The target was Peptidase M15 from Colwellia sp. RSH04.

Target sequence: MSNSELKDKVVNWHQYRYPTIDNIPNEQSINAISDLCSNILLPIQNEFGEVSVTYGFTSHSLLKEIQKLNPSHIAPNLDQHASYEKNSRGKVICGRGGAACDIVVTGFESNMYEIAKWAADKLQLDRMYLYGNERPVHLSFGPENSRFIQIMNMRMDGRRFPGKRGTCKELSNLIGIADEL

Starting minibinder sequence: QNMSAAEEAEFQYYMRLFLAELYAFMKKKGISPEEERIFREMVRALNNGDYDLLYKLFGELAKNDDFEEFFFFQ

Backbone model:
């Protein structure tokens, strides 16, 4: 209940871009999303202010629609946005479980590494992907509790590729300029 | 786009790590001859610096529901 607004943001992030696609989580995905909100998003919101979800939960239908629009993008080696959703063959899409979203915090749009450093230090996160100091941060919560960080580099043509990786304790080294300026 | 030699080496290193993880998954899943052929083309594309082909091959493989978890689309 205390996280119901954040859950709505994680599930309904798609409505502007994909208004005709149903994005309804199954029961296990609902529970995982609630845990993501309680353990990751609400603490960030309490510390820094309003959280916006730029990329959230993906049902299988939403995932296929997104794939139609961006067929050549490379993925990180764990797509937790699908949570416990199943594909057309009845197989769970992401074997790691849990839930994930990409966020921006109001007032930190040009300093998202401050959010990332705090989260890596204070929160029980599973994975974090970093796309740059002025980009949304990918955060997940789930049973693996890996404390894994990876930089996601971008080519000039907008295509992403995996970069340096490490643990939460190594975050400052991974970004090389944890104190941007 | 021109990458420095250091940037090119970093790209090559991490893409090879990704391809190694993909291949391990393919073998565990039960790789078909066509999937193995596509993978060999990916390695050749990476070796040749043909990144347009490499990403095209990723897109083709991603159409197979068995590989959805390896390809994040934005």
């Amino acid at each position: 209940m205390s996280n119901s607004e954040l859950k709505d943001k994680v599930v309904n992030w798609h409505q502007y871009r994909y208004p005709t696609i149903d994005n309804i989580p199954n029961e296990q995905s609902i529970n995982a999303i609630s845990d993501l909100c309680s353990n990751i998003l609400l603490p960030i919101q309490n510390e820094f202010g309003e959280v916006s979800v730029t990329y959230g939960f993906t049902s299988h239908s939403l995932l296929k629609e997104i794939q139609k629009l961006n067929p050549s993008h490379i993925a990180p080696n764990l797509d937790q946005h699908a949570s416990y959703e199943k594909n057309s063959r009845g197989k769970v899409i992401c074997g790691r479980g849990g839930a994930a979203c990409d966020i921006v915090v109001t007032g930190f749009e040009s300093n998202m590494y401050e959010i990332a450093k705090w989260a890596a230090d204070k929160l029980q996160l599973d994975r974090m992907y970093l796309y740059g100091n002025e980009r949304p941060v990918h955060l997940s919560f789930g049973p693996e509790n890996s404390r894994f960080i990876q930089i996601m580099n971008m080519r000039m043509d907008g295509r992403r590729f995996p970069g340096k990786r490490g643990t939460c304790k190594e975050l400052s080294n991974l970004i090389g300029i944890a104190d941007e300026l | 786009q021109n990458m420095s030699a250091a940037e090119e080496a970093e790209f090559q290193y991490y893409m090879r790590l990704f391809l190694a993880e993909l291949y391990a998954f393919m073998k565990k899943k039960g790789i078909s001859p066509e999937e193995e052929r596509i993978f060999r083309e990916m390695v050749r594309a990476l070796n040749n610096g043909d990144y347009d082909l490499l990403y095209k091959l990723f897109g083709e493989l991603a159409k197979n529901d068995d590989f959805e978890e390896f390809f994040f689309f934005q």

All structures and binding effects described here were predicted by computation, and none was measured.

With F11->Y and D65->Y together, interaction with the target was predicted to be disfavoured. Binder F11 had rested against target F161, while D65, in the binder's fourth helix, had a salt bridge to target K64 and a hydrogen bond to S88. The design could not be placed reliably, and the effects of the mutations could not be separated. The starting design remained the template.

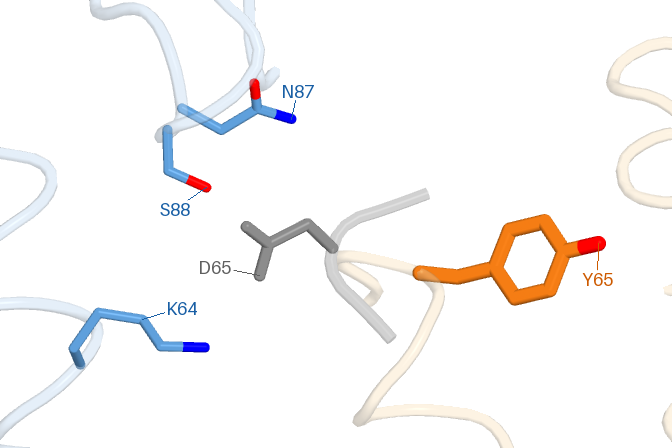
D65->Y laid onto the earlier pose near target K64, N87 and S88, with the old side chain gray, the new one orange and target residues blue. In every panel, a dashed line is a polar contact in that particular model; some don't hold up in repeat predictions, and the text doesn't count them.

There was reason to expect that F70->M made binding stronger. Both side chains only grazed target P76 and N77, but binder F72 and Q74 gained backbone hydrogen bonds to target A75 and H73, and binder F73 settled against target I74. The flexible methionine may have let the binder's tail lie closer. This design became the template.

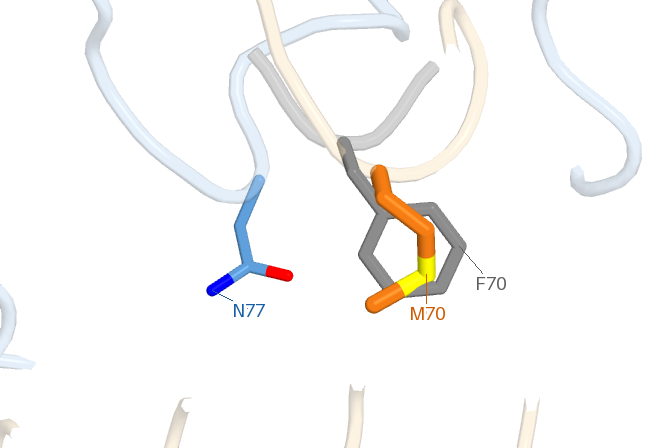
F70->M beside target N77.

F18->N was modelled as binding far more weakly than the template, with no dependable pose. In the binder's first helix, F18 had lain against target P76. Aromatic rings stack well on proline, and a small polar amide probably could not replace that surface.

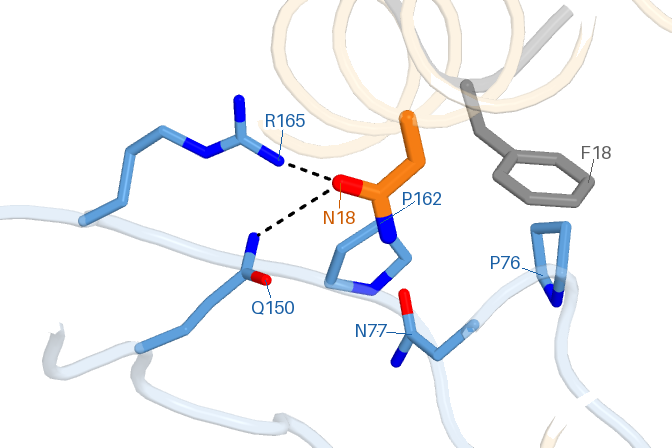
F18->N near target P76, N77 and P162.

Y55->M was predicted to reduce affinity sharply. In the binder's third helix, Y55 had leaned on target R155 and R159 and hydrogen-bonded to the R160 backbone. The design's placement was uncertain, but methionine has neither the ring nor the hydroxyl for that role.

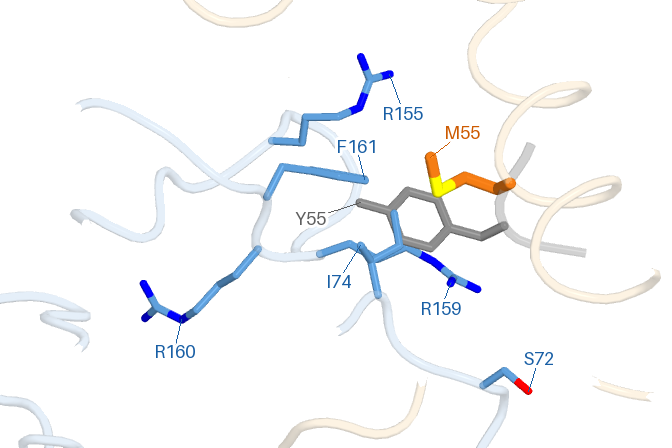
Y55->M near target R155, R159 and R160.

With E21->D and E68->S, predicted engagement with the target faded. Binder E21 had paired with target R165, and E68 had met target H60, L63 and K64 through a hydrogen bond, packing and a salt bridge, respectively. Both side chains became shorter and one lost its charge, but without a reliable pose neither could be singled out.

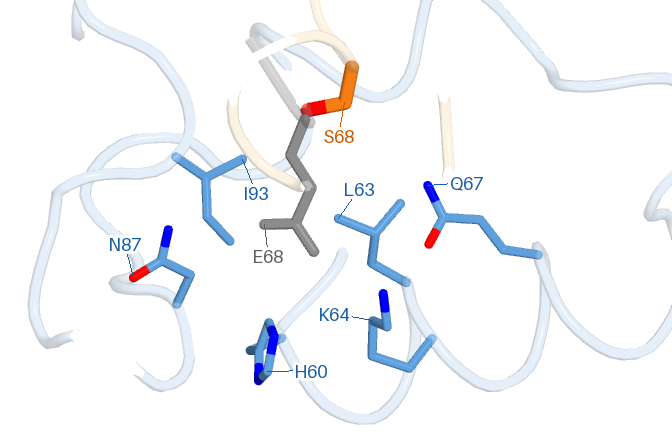
E68->S near target H60, L63 and K64.

Under D65->Y alone, the modelled interaction was strongly disfavoured, and no trustworthy pose emerged. The aspartate had engaged target K64, N87 and S88. A bulky, uncharged ring apparently suited this polar patch poorly.

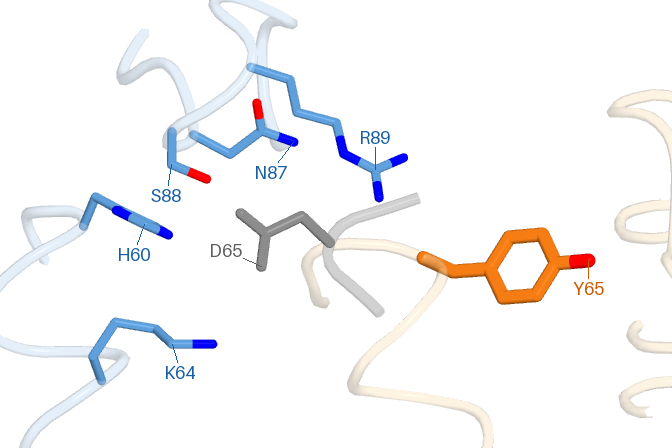
D65->Y laid onto the earlier pose near target K64, N87 and S88.

D65->E with F72->Y was expected to strengthen binding. Binder E65 gave up the salt bridge to target K64 but reached the backbone of S88 as well as its side chain. Binder Y72 stayed against the target's Y55, D79 and H81, adding hydrogen bonds to D102 and the N77 backbone. Either mutation could have helped, and both entered the template.

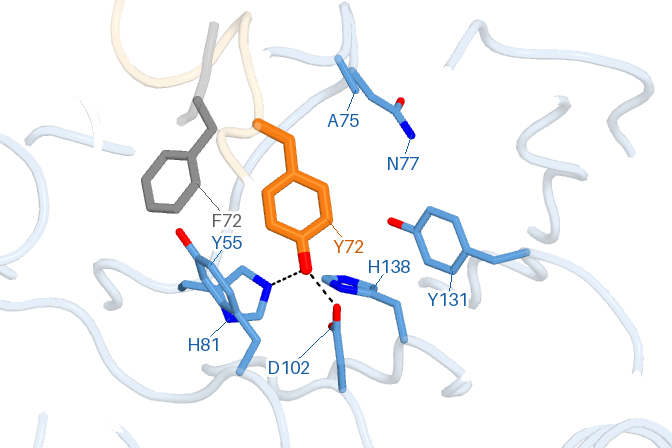
F72->Y among target Y55, A75, N77, H81 and D102.

The design with F58->Y and F71->Y bound more weakly than the template in the prediction. Binder Y58 kept target I74 but lost P76, while Y71 lost both I74 and a backbone hydrogen bond to N77. Binder M15 and F18 also left P76. Added hydroxyls may have been unwelcome on this nonpolar surface, though neither was tested alone.

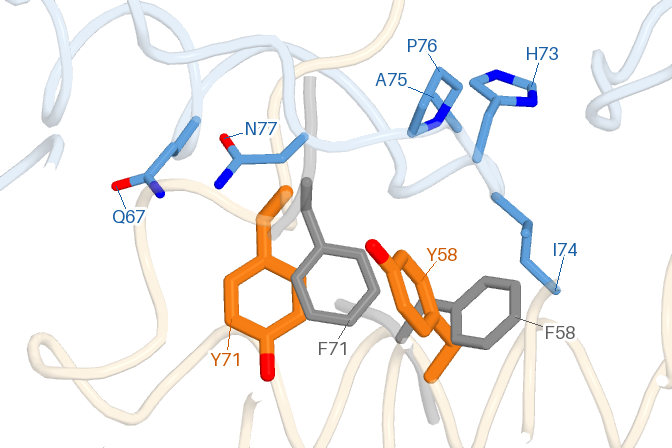
F71->Y and F58->Y around target Q67, I74, P76 and N77.

D66->E was computed to be affinity-reducing. The binder's aspartate had formed salt bridges with target R89 and K91, whereas glutamate only brushed R89. With the charge unchanged, the extra length probably misplaced the carboxylate. Binder F71 also lost its backbone bond to target N77.

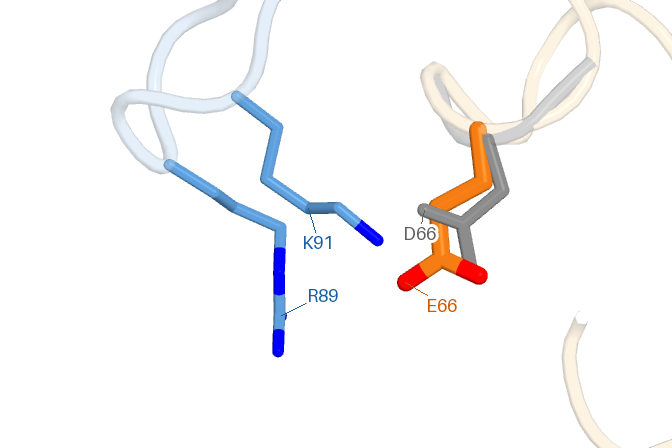
D66->E beside target R89 and K91.

With E7->Q, predicted engagement remained about steady, and the template was kept. Neither side chain at this first-helix position made lasting contact with the target. The bond between binder F71 and target N77 disappeared here too, suggesting that it mattered little by itself.

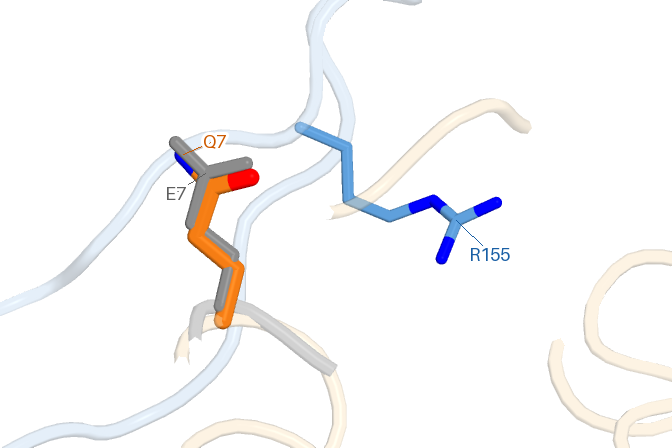
E7->Q with target R155.

Under F18->W and F58->M, interaction was predicted to be favoured. Binder W18 kept an aromatic face on target P76, and M58 covered A75 in addition to I74 and P76. Closer nonpolar packing on this target loop was a plausible cause, though the credit could not be divided. Both mutations were carried forward.

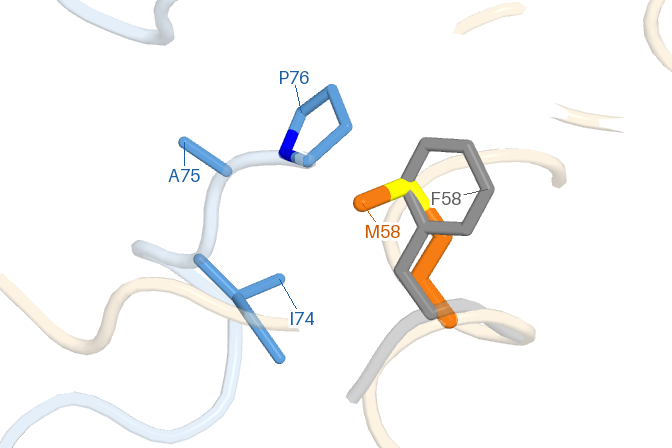
F58->M against target I74, A75 and P76.

There was reason to expect much weaker binding from M15->I with E69->T. Binder I15 retained the contacts with target F161 and P162. Binder E69, however, had touched target L78 and C94 and hydrogen-bonded to the backbones of D79 and G95, and the short, branched threonine lost those interactions. This pointed to position 69 without isolating it.

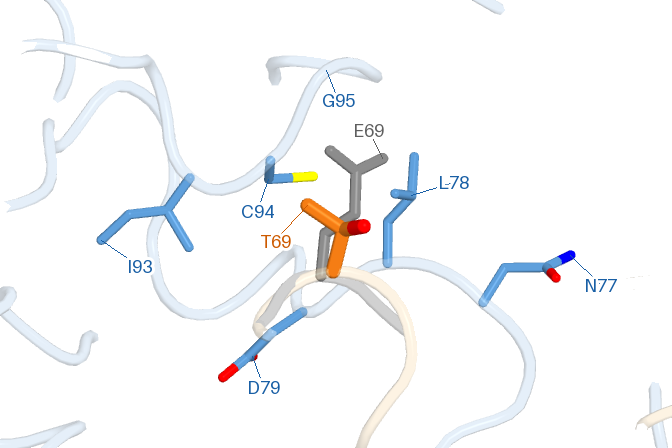
E69->T near target L78, D79, C94 and G95.

Y55->L was modelled as binding far more weakly than the template. The binder's leucine still met target R159 but lost I74, R155 and the hydrogen bond to the R160 backbone. As with methionine, an aliphatic chain seemed a poor substitute for the tyrosine.

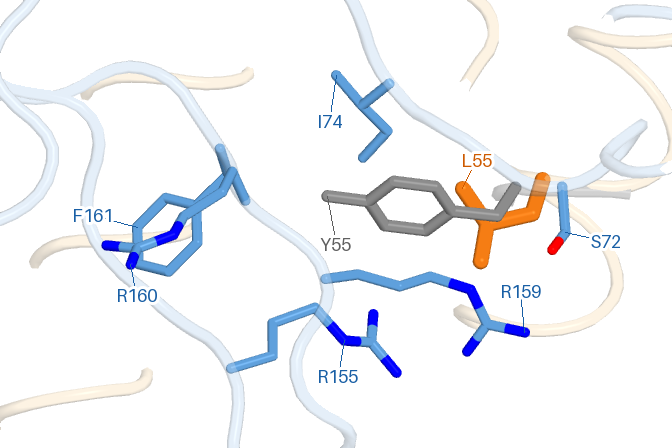
Y55->L near target I74, R155, R159 and R160.

E21->D with Y72->F came out roughly affinity-neutral in the prediction and was not adopted. Binder D21 preserved the salt bridge to target R165. Binder F72 kept the ring's packing but lost hydrogen bonds to target D102 and R160. Unless the mutations offset each other, that hydroxyl contributed little.

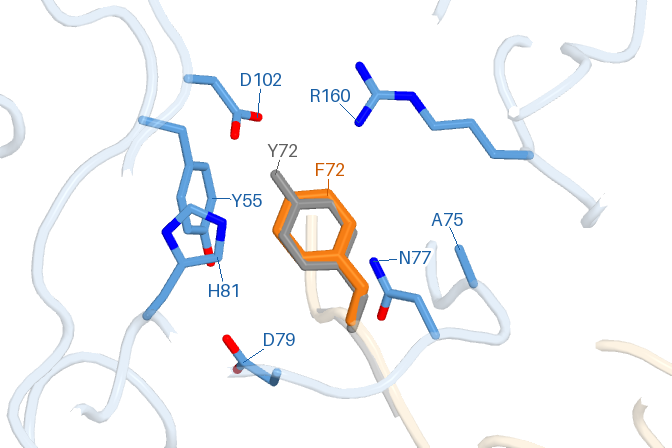
Y72->F among target Y55, A75, H81, D102 and R160.

With R44->E, predicted engagement intensified, and this design became the template. Neither residue, in the binder's second helix, had steady contact with the target. Elsewhere, binder E68 regained packing on target L63, while binder Y51 and Y55 left target R155. These shifts did not explain the gain, although a more negative binder might have suited the arginine- and lysine-rich site.

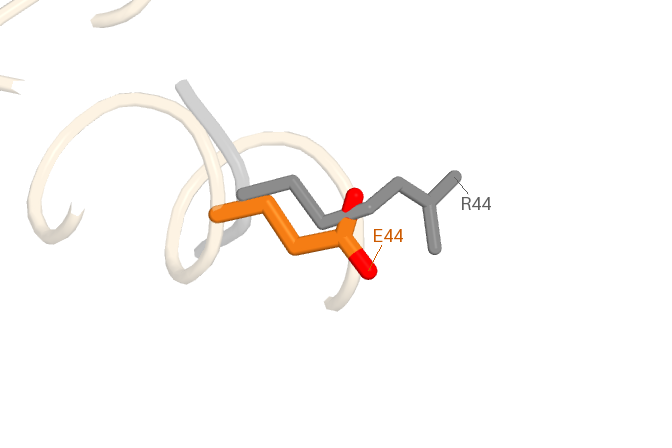
R44->E, with no target residue close enough to be drawn.

Under Y55->F, the computed interaction was disfavoured. The binder's ring stayed on target R159, but contact with F161 and the hydrogen bond to the R160 backbone were lost. The setback was milder than with methionine or leucine, albeit on a different template, suggesting that ring and hydroxyl both contributed.

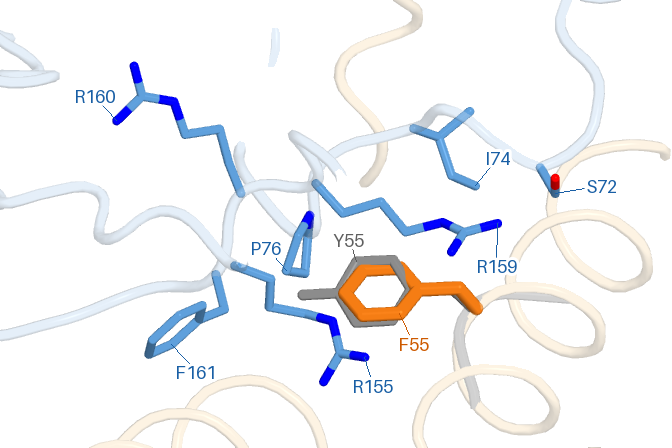
Y55->F near target R159, R160 and F161.

E65->D was expected to make binding much weaker. The binder's aspartate recovered the salt bridge to target K64 and gained a backbone hydrogen bond to N87, but no longer reached the S88 backbone. That reach may have mattered, though the contacts hardly accounted for so large a drop. This reversal suggested that glutamate had contributed to the earlier gain from D65->E with F72->Y.

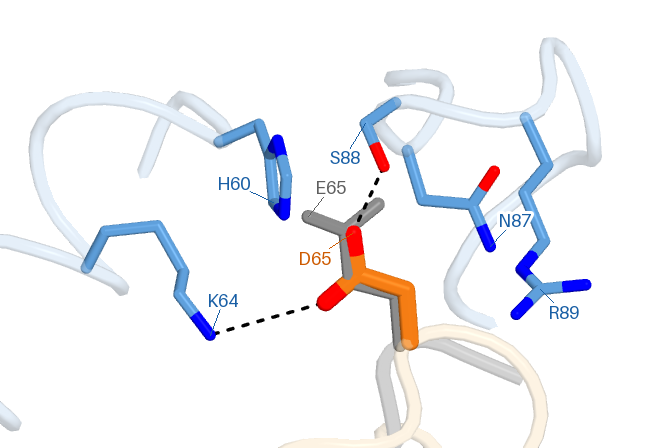
E65->D near target K64, N87 and S88.

The Y72->M design was predicted to bind more strongly than the template, and replaced it. The binder's methionine kept the backbone hydrogen bond to target A75 but traded the tyrosine's contacts with target Y55, H81 and D102 for packing on N77, L78, D79, Y129 and H138. A flexible chain probably fitted this pocket better than a rigid ring. Binder W18 and E69 also gained hydrogen bonds to the backbones of target P76 and R96, respectively.

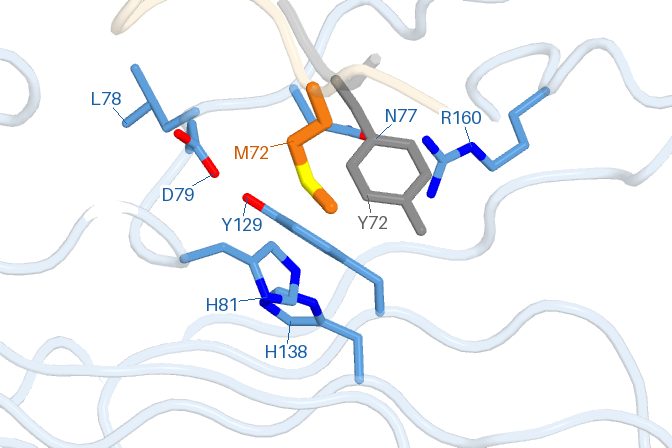
Y72->M among target N77, L78, D79, Y129 and H138.

That design was the best overall, with a confidently modelled interface and far better predicted binding than the start. It carried F18->W, R44->E, F58->M, D65->E, F70->M and F72->M, the last by way of tyrosine.

Final sequence: QNMSAAEEAEFQYYMRLWLAELYAFMKKKGISPEEERIFREMVEALNNGDYDLLYKLMGELAKNEDFEEMFMFQ

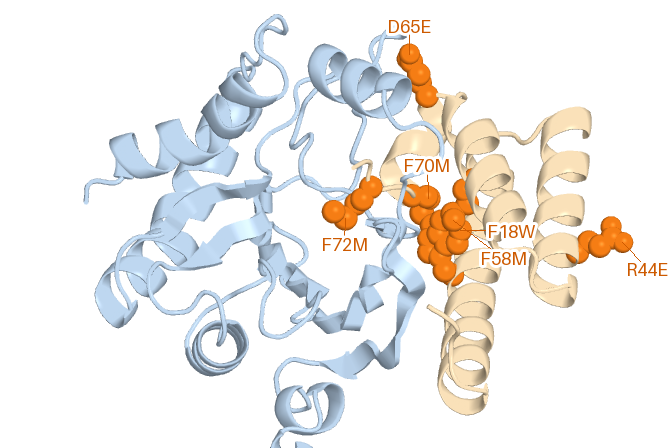
The final complex, with the target pale blue, the binder pale orange and side chains that differ from the start as orange spheres.

The predictions favoured a binder that covered the target's I74 to P76 loop with nonpolar side chains: an aromatic at binder position 18 and methionine at 58, with W18 and M58 tested only together. Binder position 55 needed tyrosine, whose ring lay on target R159 and F161 while it hydrogen-bonded to the R160 backbone. Methionine was preferred at binder positions 70 and 72, where the tail ran along the target's backbone and M72 reached target Y129 and H138.

Acidic binder residues were favoured around this core, and their length mattered: glutamate at 65 for target N87 and S88, but aspartate at 66 for target R89. Binder position 21 paired with target R165 using either acid, and glutamate was preferred to arginine at 44, away from the interface. The predictions argued against asparagine at binder position 18, methionine, leucine or phenylalanine at 55, and tyrosine at 65. Less certainly, since these came in paired mutations, they also argued against shortening binder E68 or E69 and adding hydroxyls at 58 and 71.